The target is a small, largely helical SaV-like protein, and the binder is a nanobody of 124 residues. The site spans several of the target's helices and their adjoining loops, offering exposed tyrosines, a few polar side chains and a cluster of lysines. The structures and binding changes described here all come from computation on predicted interfaces, and none is measured.

Target sequence: MLKQTTTHRPLYEIATEIRRDWSAQKKQFPYAAPYREAMADLTHISDMYGADTAQSVVLYFLSNAASWRGDTAKRIKQELKDIVKANGYKM

Starting nanobody: EVQLVESGGGVVQPGRSLRLSCAASGFTLSDYYMHWVRQAPGKGLEWIGNILDDGFTLYNPSLKSLVTISRDDSTNTLYLQMNSLRAEDTAIYYCARLLGVGMYLDVVPNFEYWGKGTLVTVSS

In silico complex, binder last:
């Protein structure tokens, strides 16, 4: 049996980089912000966030981040998509 | 002028499948995040899922095994495939271009543009 452990940088580090990019753009993204804040309390995609999973938090972040644009946004959105795919999320 | 027109609803028997369509005009679907939502009789809006500009799909976890969202860029049409339909799937189904799906994992849609909906009734 092969158990696949998803290796990725901590979600709270990703959340910090998101916060810094929003500050650099001088923008607030109110629909995505609660999920960024939730990611700041999470380490691994397999973690729980109350009754929800970290995967759900990341998926809702992605669903709400449409207006967040730029090179950093493209890179981080792809990083988060890769994390959920490696954790078994089907497309 | 932006328009979204849902179609494909109707009366279906339990256990059957149904594909809904959403014809978009006035914009290119692949430039935006597109969503499906539904409203059952006497209930609030329930987010079904979305498709991102690059084709990545995300679903409401409670519905994930039952639905598939897809897009045909050549016809600028969004689809919702629903399988193993149940009476509780009776609802008006909307496609939408949303600003956001909700605060703190609740679905509180903030529609930028949405269609008139198409009614699906699951009944014997």

Numbering is sequential along each chain and follows no antibody scheme. At the start, the nanobody's CDR2 lies against target Leu59, Ser63 and the stretch from Lys81 to Met91. CDR1 reaches target Ala66 and Lys77, while CDR3 meets Tyr31, Tyr35, Tyr49 and Asn64. Each variant is built on and compared with the template, meaning the best design so far.

The first variant is Tyr33Phe + Phe56Arg. Tyr33, in CDR1, rests on target Ala66 and hydrogen bonds to Lys77, while Phe56, in CDR2, sits among target Lys81, Lys85, Tyr89 and Met91. Predicted affinity decreases, and the nanobody can no longer be placed reliably. Losing the hydroxyl could matter, as could bringing a positive charge up to the lysines, but this pair cannot separate the two.

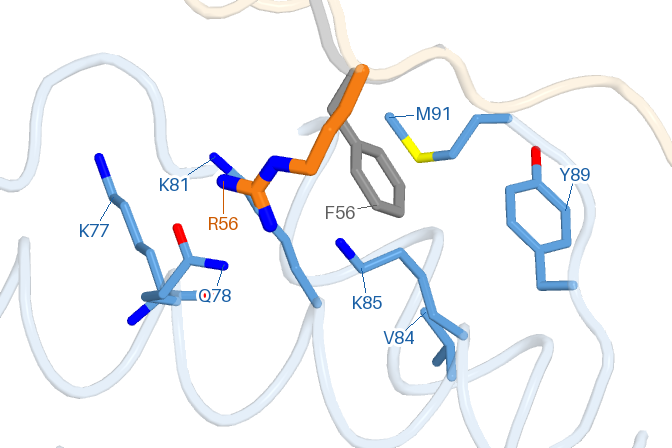
Phe56Arg is overlaid on the template's pose near target Lys81, Lys85, Tyr89 and Met91, with the old side chain gray, the new one orange and target residues blue. Each close-up shows one of several predicted models, with close polar atoms joined by dashes; the text counts only contacts that most of the models share.

Leu52Tyr enlarges a CDR2 residue that only grazes target Leu62 and Lys81. Computed binding goes down. There is no trustworthy pose to inspect, but the space beside the leucine may be too small for a rigid ring.

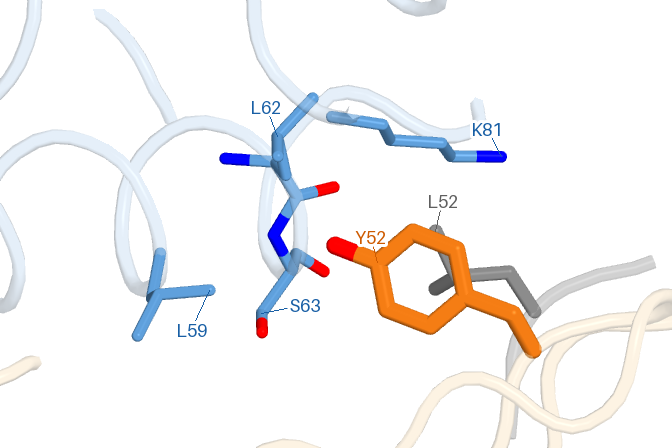
Leu52Tyr is shown with target Leu59, Leu62, Ser63 and Lys81.

Tyr33His + Asn110Asp changes the tyrosine at target Ala66 and Lys77, along with a CDR3 asparagine that lies against target Tyr31 and hydrogen bonds to it. Predicted affinity is about the same, so the template stays. Asp110 keeps both interactions, whereas His33 keeps Ala66 but loses the Lys77 bond. Binder Met103 gains contacts with target Tyr35 and Asp52, which may offset that loss.

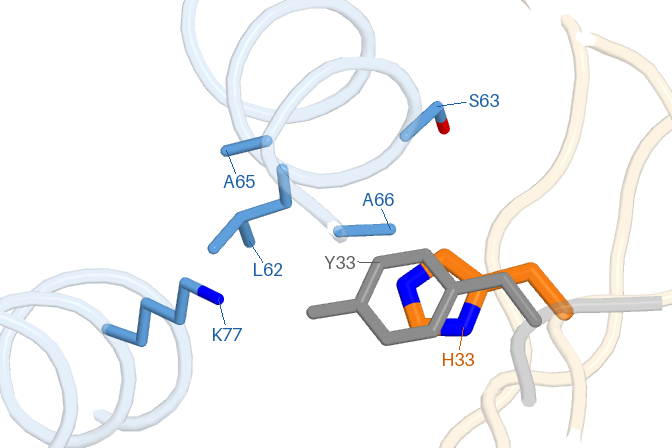
Tyr33His appears beside target Ser63, Ala65, Ala66 and Lys77.

Tyr104Glu puts an acid in place of a CDR3 ring that leans on target Tyr49. Computed binding holds level. The glutamate finds no lasting partner, while binder Met103 again engages target Tyr35 and Asp52. Either the ring contributes little or its neighbor makes up for it.

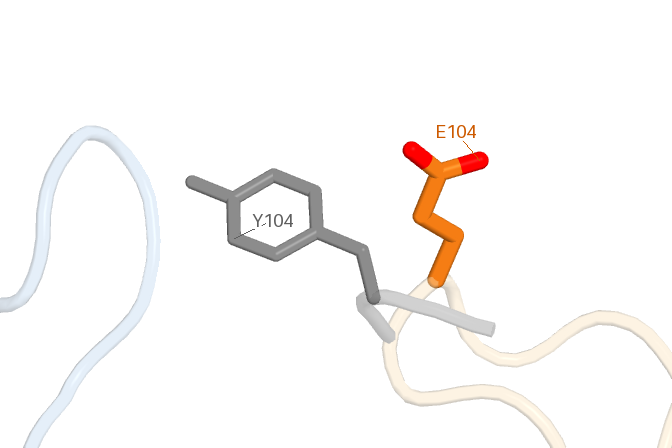
Tyr104Glu is shown with the template overlaid on the variant's pose and no target residue near enough to draw.

Tyr104Val trades the same ring, with its contact to target Tyr49, for a small branched side chain. There is no real change in predicted affinity. Val104 touches target Tyr35, Asp52 and Tyr60, binder Leu105 takes over Tyr49, and binder Val107 reaches Tyr35. The loop seems to have several arrangements of similar worth.

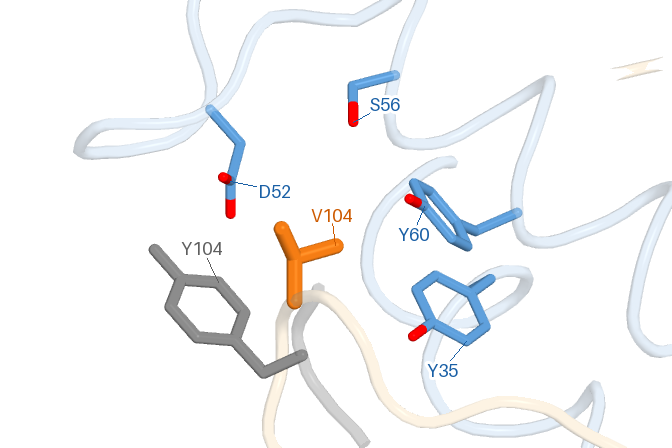
Tyr104Val is shown near target Tyr35, Asp52 and Tyr60, with the template overlaid on the variant's pose.

Phe56His + Tyr104Asn makes two aromatic positions more polar, one lying among the target's lysines, Tyr89 and Met91, the other on target Tyr49. The result is a predicted loss, with no dependable pose. Since position 104 has tolerated very different residues, His56 is the likelier cause, though it is not tested alone.

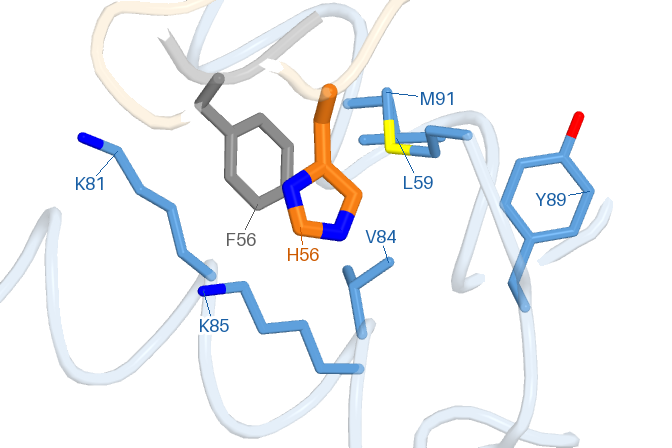
Phe56His is drawn among target Leu59, Lys81, Val84, Lys85, Tyr89 and Met91.

Tyr104Phe removes just the hydroxyl from the ring on target Tyr49. Computed binding is essentially unchanged. The phenylalanine now lies against target Tyr35, another sign that this position can switch partners at little cost. The starting design is still the template.

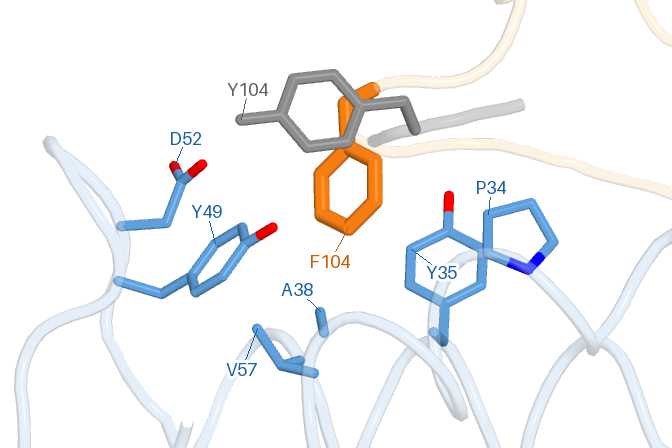
Tyr104Phe appears with target Pro34, Tyr35, Tyr49 and Asp52.

Met103Pro + Val107Ile alters two CDR3 residues, of which the methionine brushes target Tyr35 and the valine has no regular partner. Predicted affinity stays about where it was. Pro103 meets target Tyr60 and binder Tyr104 hydrogen bonds to target Asp52, while Ile107 remains unengaged. Once again, new contacts from this part of the loop bring no evident advantage.

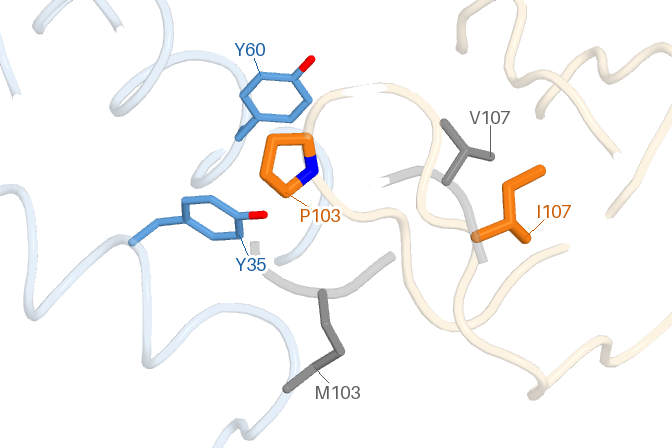
Met103Pro + Val107Ile is shown with target Tyr35 and Tyr60, with the template overlaid on the variant's pose.

Thr57Val + Leu99Glu changes a CDR2 residue whose backbone hydrogen bonds to target Tyr89 and a CDR3 residue resting on target Tyr31. Predicted affinity increases, and this variant becomes the template. Both contacts survive. In addition, framework Lys64 of the binder bonds to the backbone of target Lys90, and binder Met103 gains packing and a backbone hydrogen bond with target Tyr35. Valine may favor the local strand conformation, and glutamate may suit a partly exposed position, but neither can be credited alone.

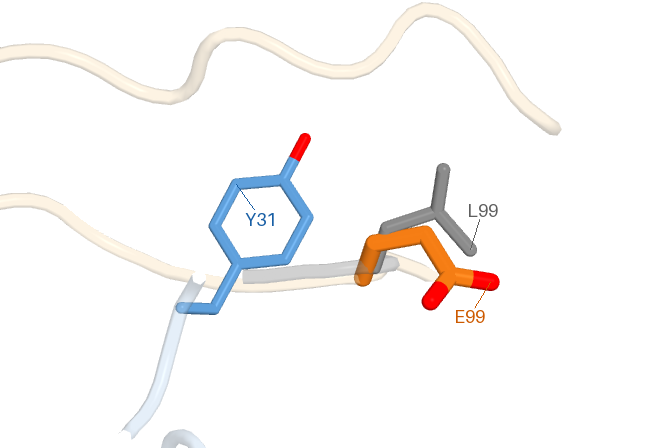
Leu99Glu is shown next to target Tyr31.

Phe56Arg now comes by itself, replacing the ring that lies among target Lys81, Lys85, Tyr89 and Met91. Computed binding goes down sharply, and no reliable pose emerges. The lysines' hydrocarbon stems probably join the tyrosine and methionine in a hydrophobic cradle with a positively charged rim. Arginine would match neither the cradle nor the rim.

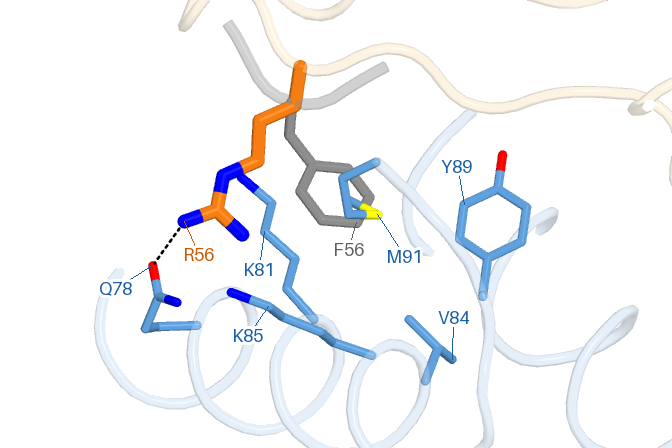
Phe56Arg is drawn with target Lys81, Val84, Lys85, Tyr89 and Met91.

Leu58Phe + Gly100Ile adds bulk at a CDR2 leucine that touches target Leu59 and at a CDR3 glycine that skims target Tyr31 and Asn64. The predicted loss is large, and the binding geometry becomes uncertain. Crowding at either position is plausible, as is the loss of a backbone conformation that needs glycine.

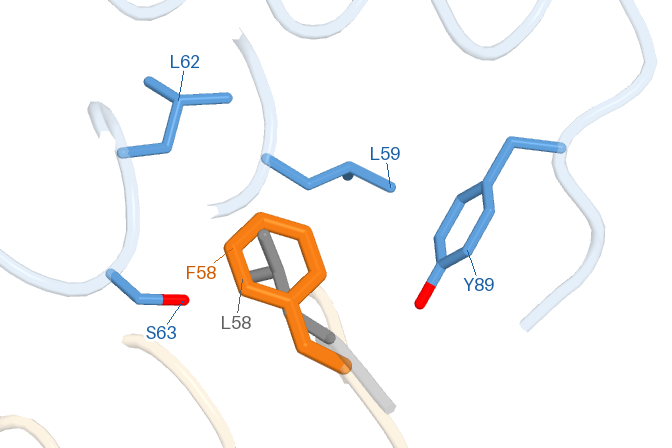
Leu58Phe appears beside target Leu59, Leu62, Ser63 and Tyr89.

Leu58Val shortens that same leucine on target Leu59 by one carbon. This is expected to enhance affinity greatly, and it is carried forward into the template. Val58 still touches Leu59, but its neighbors gain: binder Asn50 now presses against target Ser63 and bonds to its backbone, and binder Leu52 settles onto target Leu62. Binder Met103 gives up its backbone bond to target Tyr35 and its contact with Tyr60. The likely explanation is that the smaller side chain lets CDR2 sit closer to the helix, which outweighs what CDR3 loses.

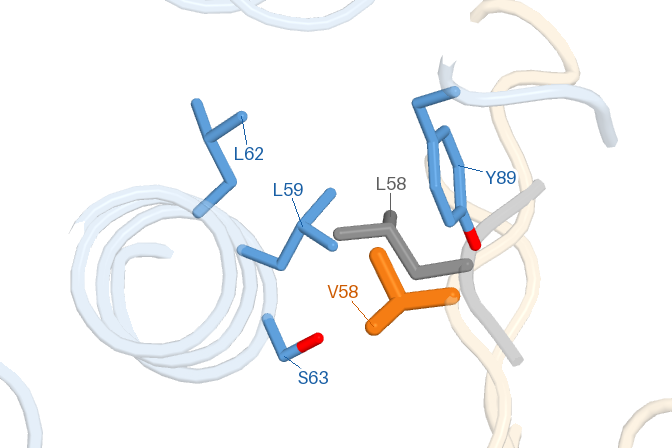
Leu58Val appears beside target Leu59, Leu62, Ser63 and Tyr89.

Glu99Ser takes both length and charge from the residue on target Tyr31. Predicted affinity decreases. Serine still touches Tyr31, and binder Met103 even regains its backbone bond to target Tyr35, so the contacts do not explain the result. The negative charge may help at longer range against this lysine-rich target.

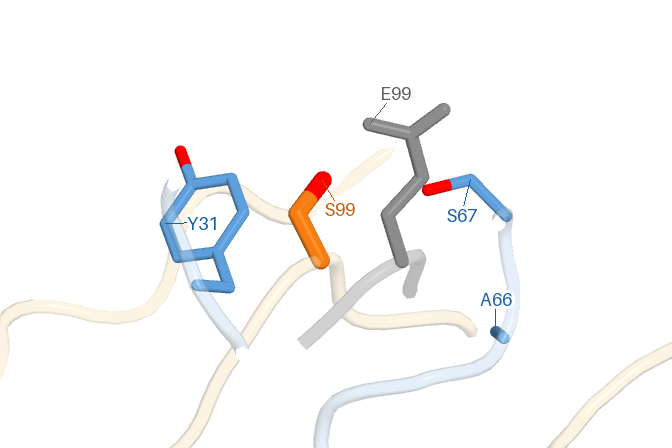
Glu99Ser is shown with target Tyr31, Ala66 and Ser67.

Tyr33His, this time alone, replaces a ring that in the current template covers target Ser63, Ala65 and Ala66 and hydrogen bonds to Lys77. Computed binding goes down. Histidine keeps Ala66 and bonds to the Ser63 backbone, but it covers less surface and misses Lys77, which probably accounts for the cost. Its earlier neutral showing came with Asn110Asp and on a different template, either of which could have masked the effect.

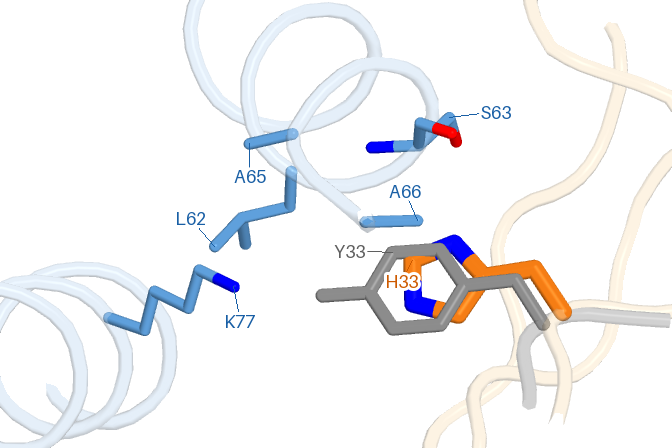
Tyr33His is drawn with target Leu62, Ser63, Ala65, Ala66 and Lys77.

Glu99Asp shortens the side chain on target Tyr31 while keeping its charge. Predicted affinity is little changed, and glutamate stays in the template. Aspartate holds the Tyr31 contact, although binder Tyr59 loses its backbone bond to target Tyr89. Set beside the serine variant, this suggests that charge matters more than length here.

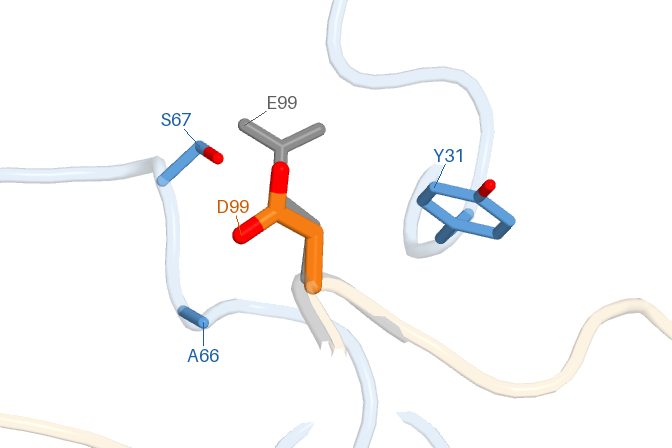
Glu99Asp is shown with target Tyr31, Ala66 and Ser67.

Gly102Asp + Pro109Asp brings two acids into CDR3, where the glycine lightly touches target Tyr31, Tyr35 and Asn64 and the proline has no consistent contact. The computed effect is neutral, and the pair is not kept. Neither aspartate finds a stable partner, though binder Met103 meets target Tyr60 and binder Val108 meets Tyr31. Negative charge apparently does not help just anywhere in the loop.

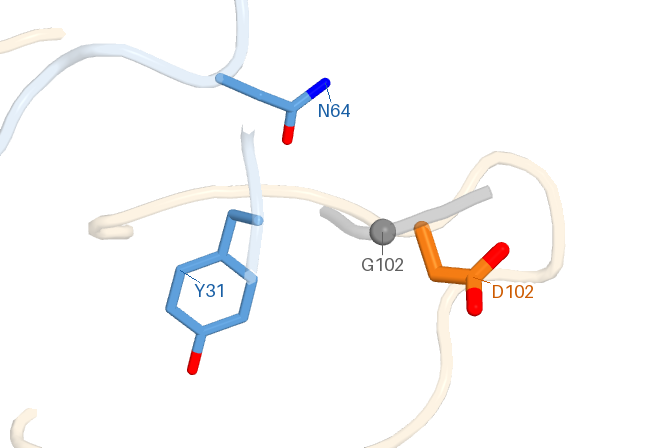
Gly102Asp appears near target Tyr31 and Asn64.

Asn50Leu puts a similarly sized hydrophobic residue in place of the CDR2 amide that lies against target Ser63 and bonds to both its side chain and its backbone. It is expected to reduce affinity severely. Leucine still touches Ser63 but can form neither hydrogen bond, and binder Leu52 loses its hold on target Leu62. Those bonds seem to seat this part of CDR2 in a way that packing alone cannot.

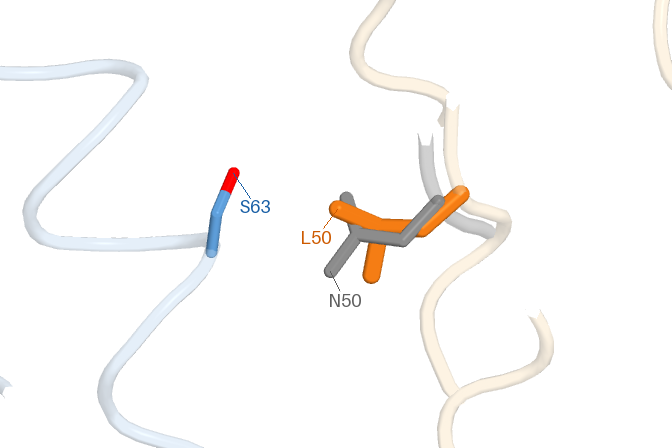
Asn50Leu is shown against target Ser63.

Tyr33Ser keeps a hydroxyl but removes the ring that spans target Ser63, Ala65 and Ala66 and carries the bond to Lys77. The outcome is a predicted loss. Serine makes only glancing contact with Ser63 and Ala66, and a new backbone bond from binder Gly100 to target Asn64 does not make up the difference. As with histidine, reduced reach and surface are the probable reasons.

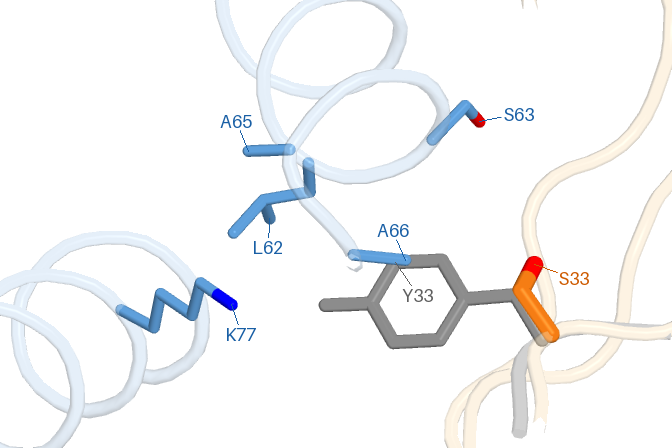
Tyr33Ser is drawn with target Leu62, Ser63, Ala65, Ala66 and Lys77.

The best design overall is Thr57Val + Leu58Val + Leu99Glu. It shows a large predicted gain over the starting nanobody, and its interface is modelled with confidence.

Final nanobody: EVQLVESGGGVVQPGRSLRLSCAASGFTLSDYYMHWVRQAPGKGLEWIGNILDDGFVVYNPSLKSLVTISRDDSTNTLYLQMNSLRAEDTAIYYCARLEGVGMYLDVVPNFEYWGKGTLVTVSS

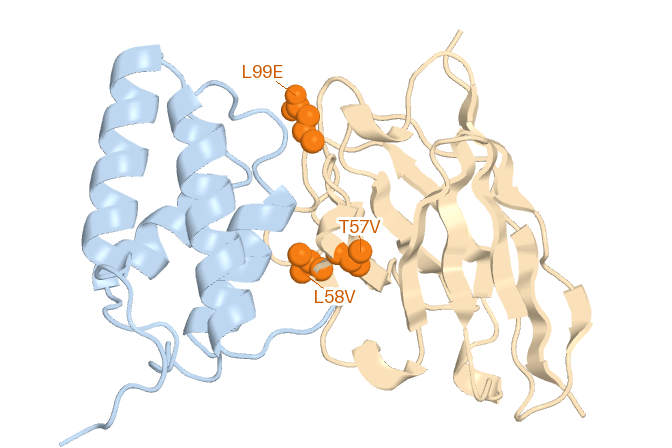
The whole final complex has the target in pale blue and the nanobody in pale orange, with the side chains of Val57, Val58 and Glu99 as orange spheres.

The predictions favor a binder that seats CDR2 closely against this target. They call for a hydrophobic ring at binder position 56, with phenylalanine lying among target Leu59, Lys81, Val84, Lys85, Tyr89 and Met91, and for asparagine at 50 to hydrogen bond with target Ser63. At 58 they prefer the compact valine, which appears to let binder Leu52 reach target Leu62. Outside CDR2, tyrosine at 33 supplies both a broad surface and a bond to target Lys77, and either acidic residue suits position 99 beside target Tyr31.

Several supporting contacts are present in the model without being tested individually. Binder Asp54 forms a salt bridge with target Lys81, the backbones of binder Val57 and Tyr59 bond to target Tyr89, and that of binder Val101 bonds to target Asn64. From the framework, Trp47 lies on target Tyr60 and Ser63, and Lys64 meets target Tyr89 and Lys90.

The predictions argue against a positive charge at binder position 56, a hydrophobic replacement at 50, a smaller residue at 33, and an aromatic ring at 52 or, less certainly, at 58. The CDR3 positions sampled from 102 to 110 appear tolerant, but extra contacts there bring no predicted gain in affinity by themselves.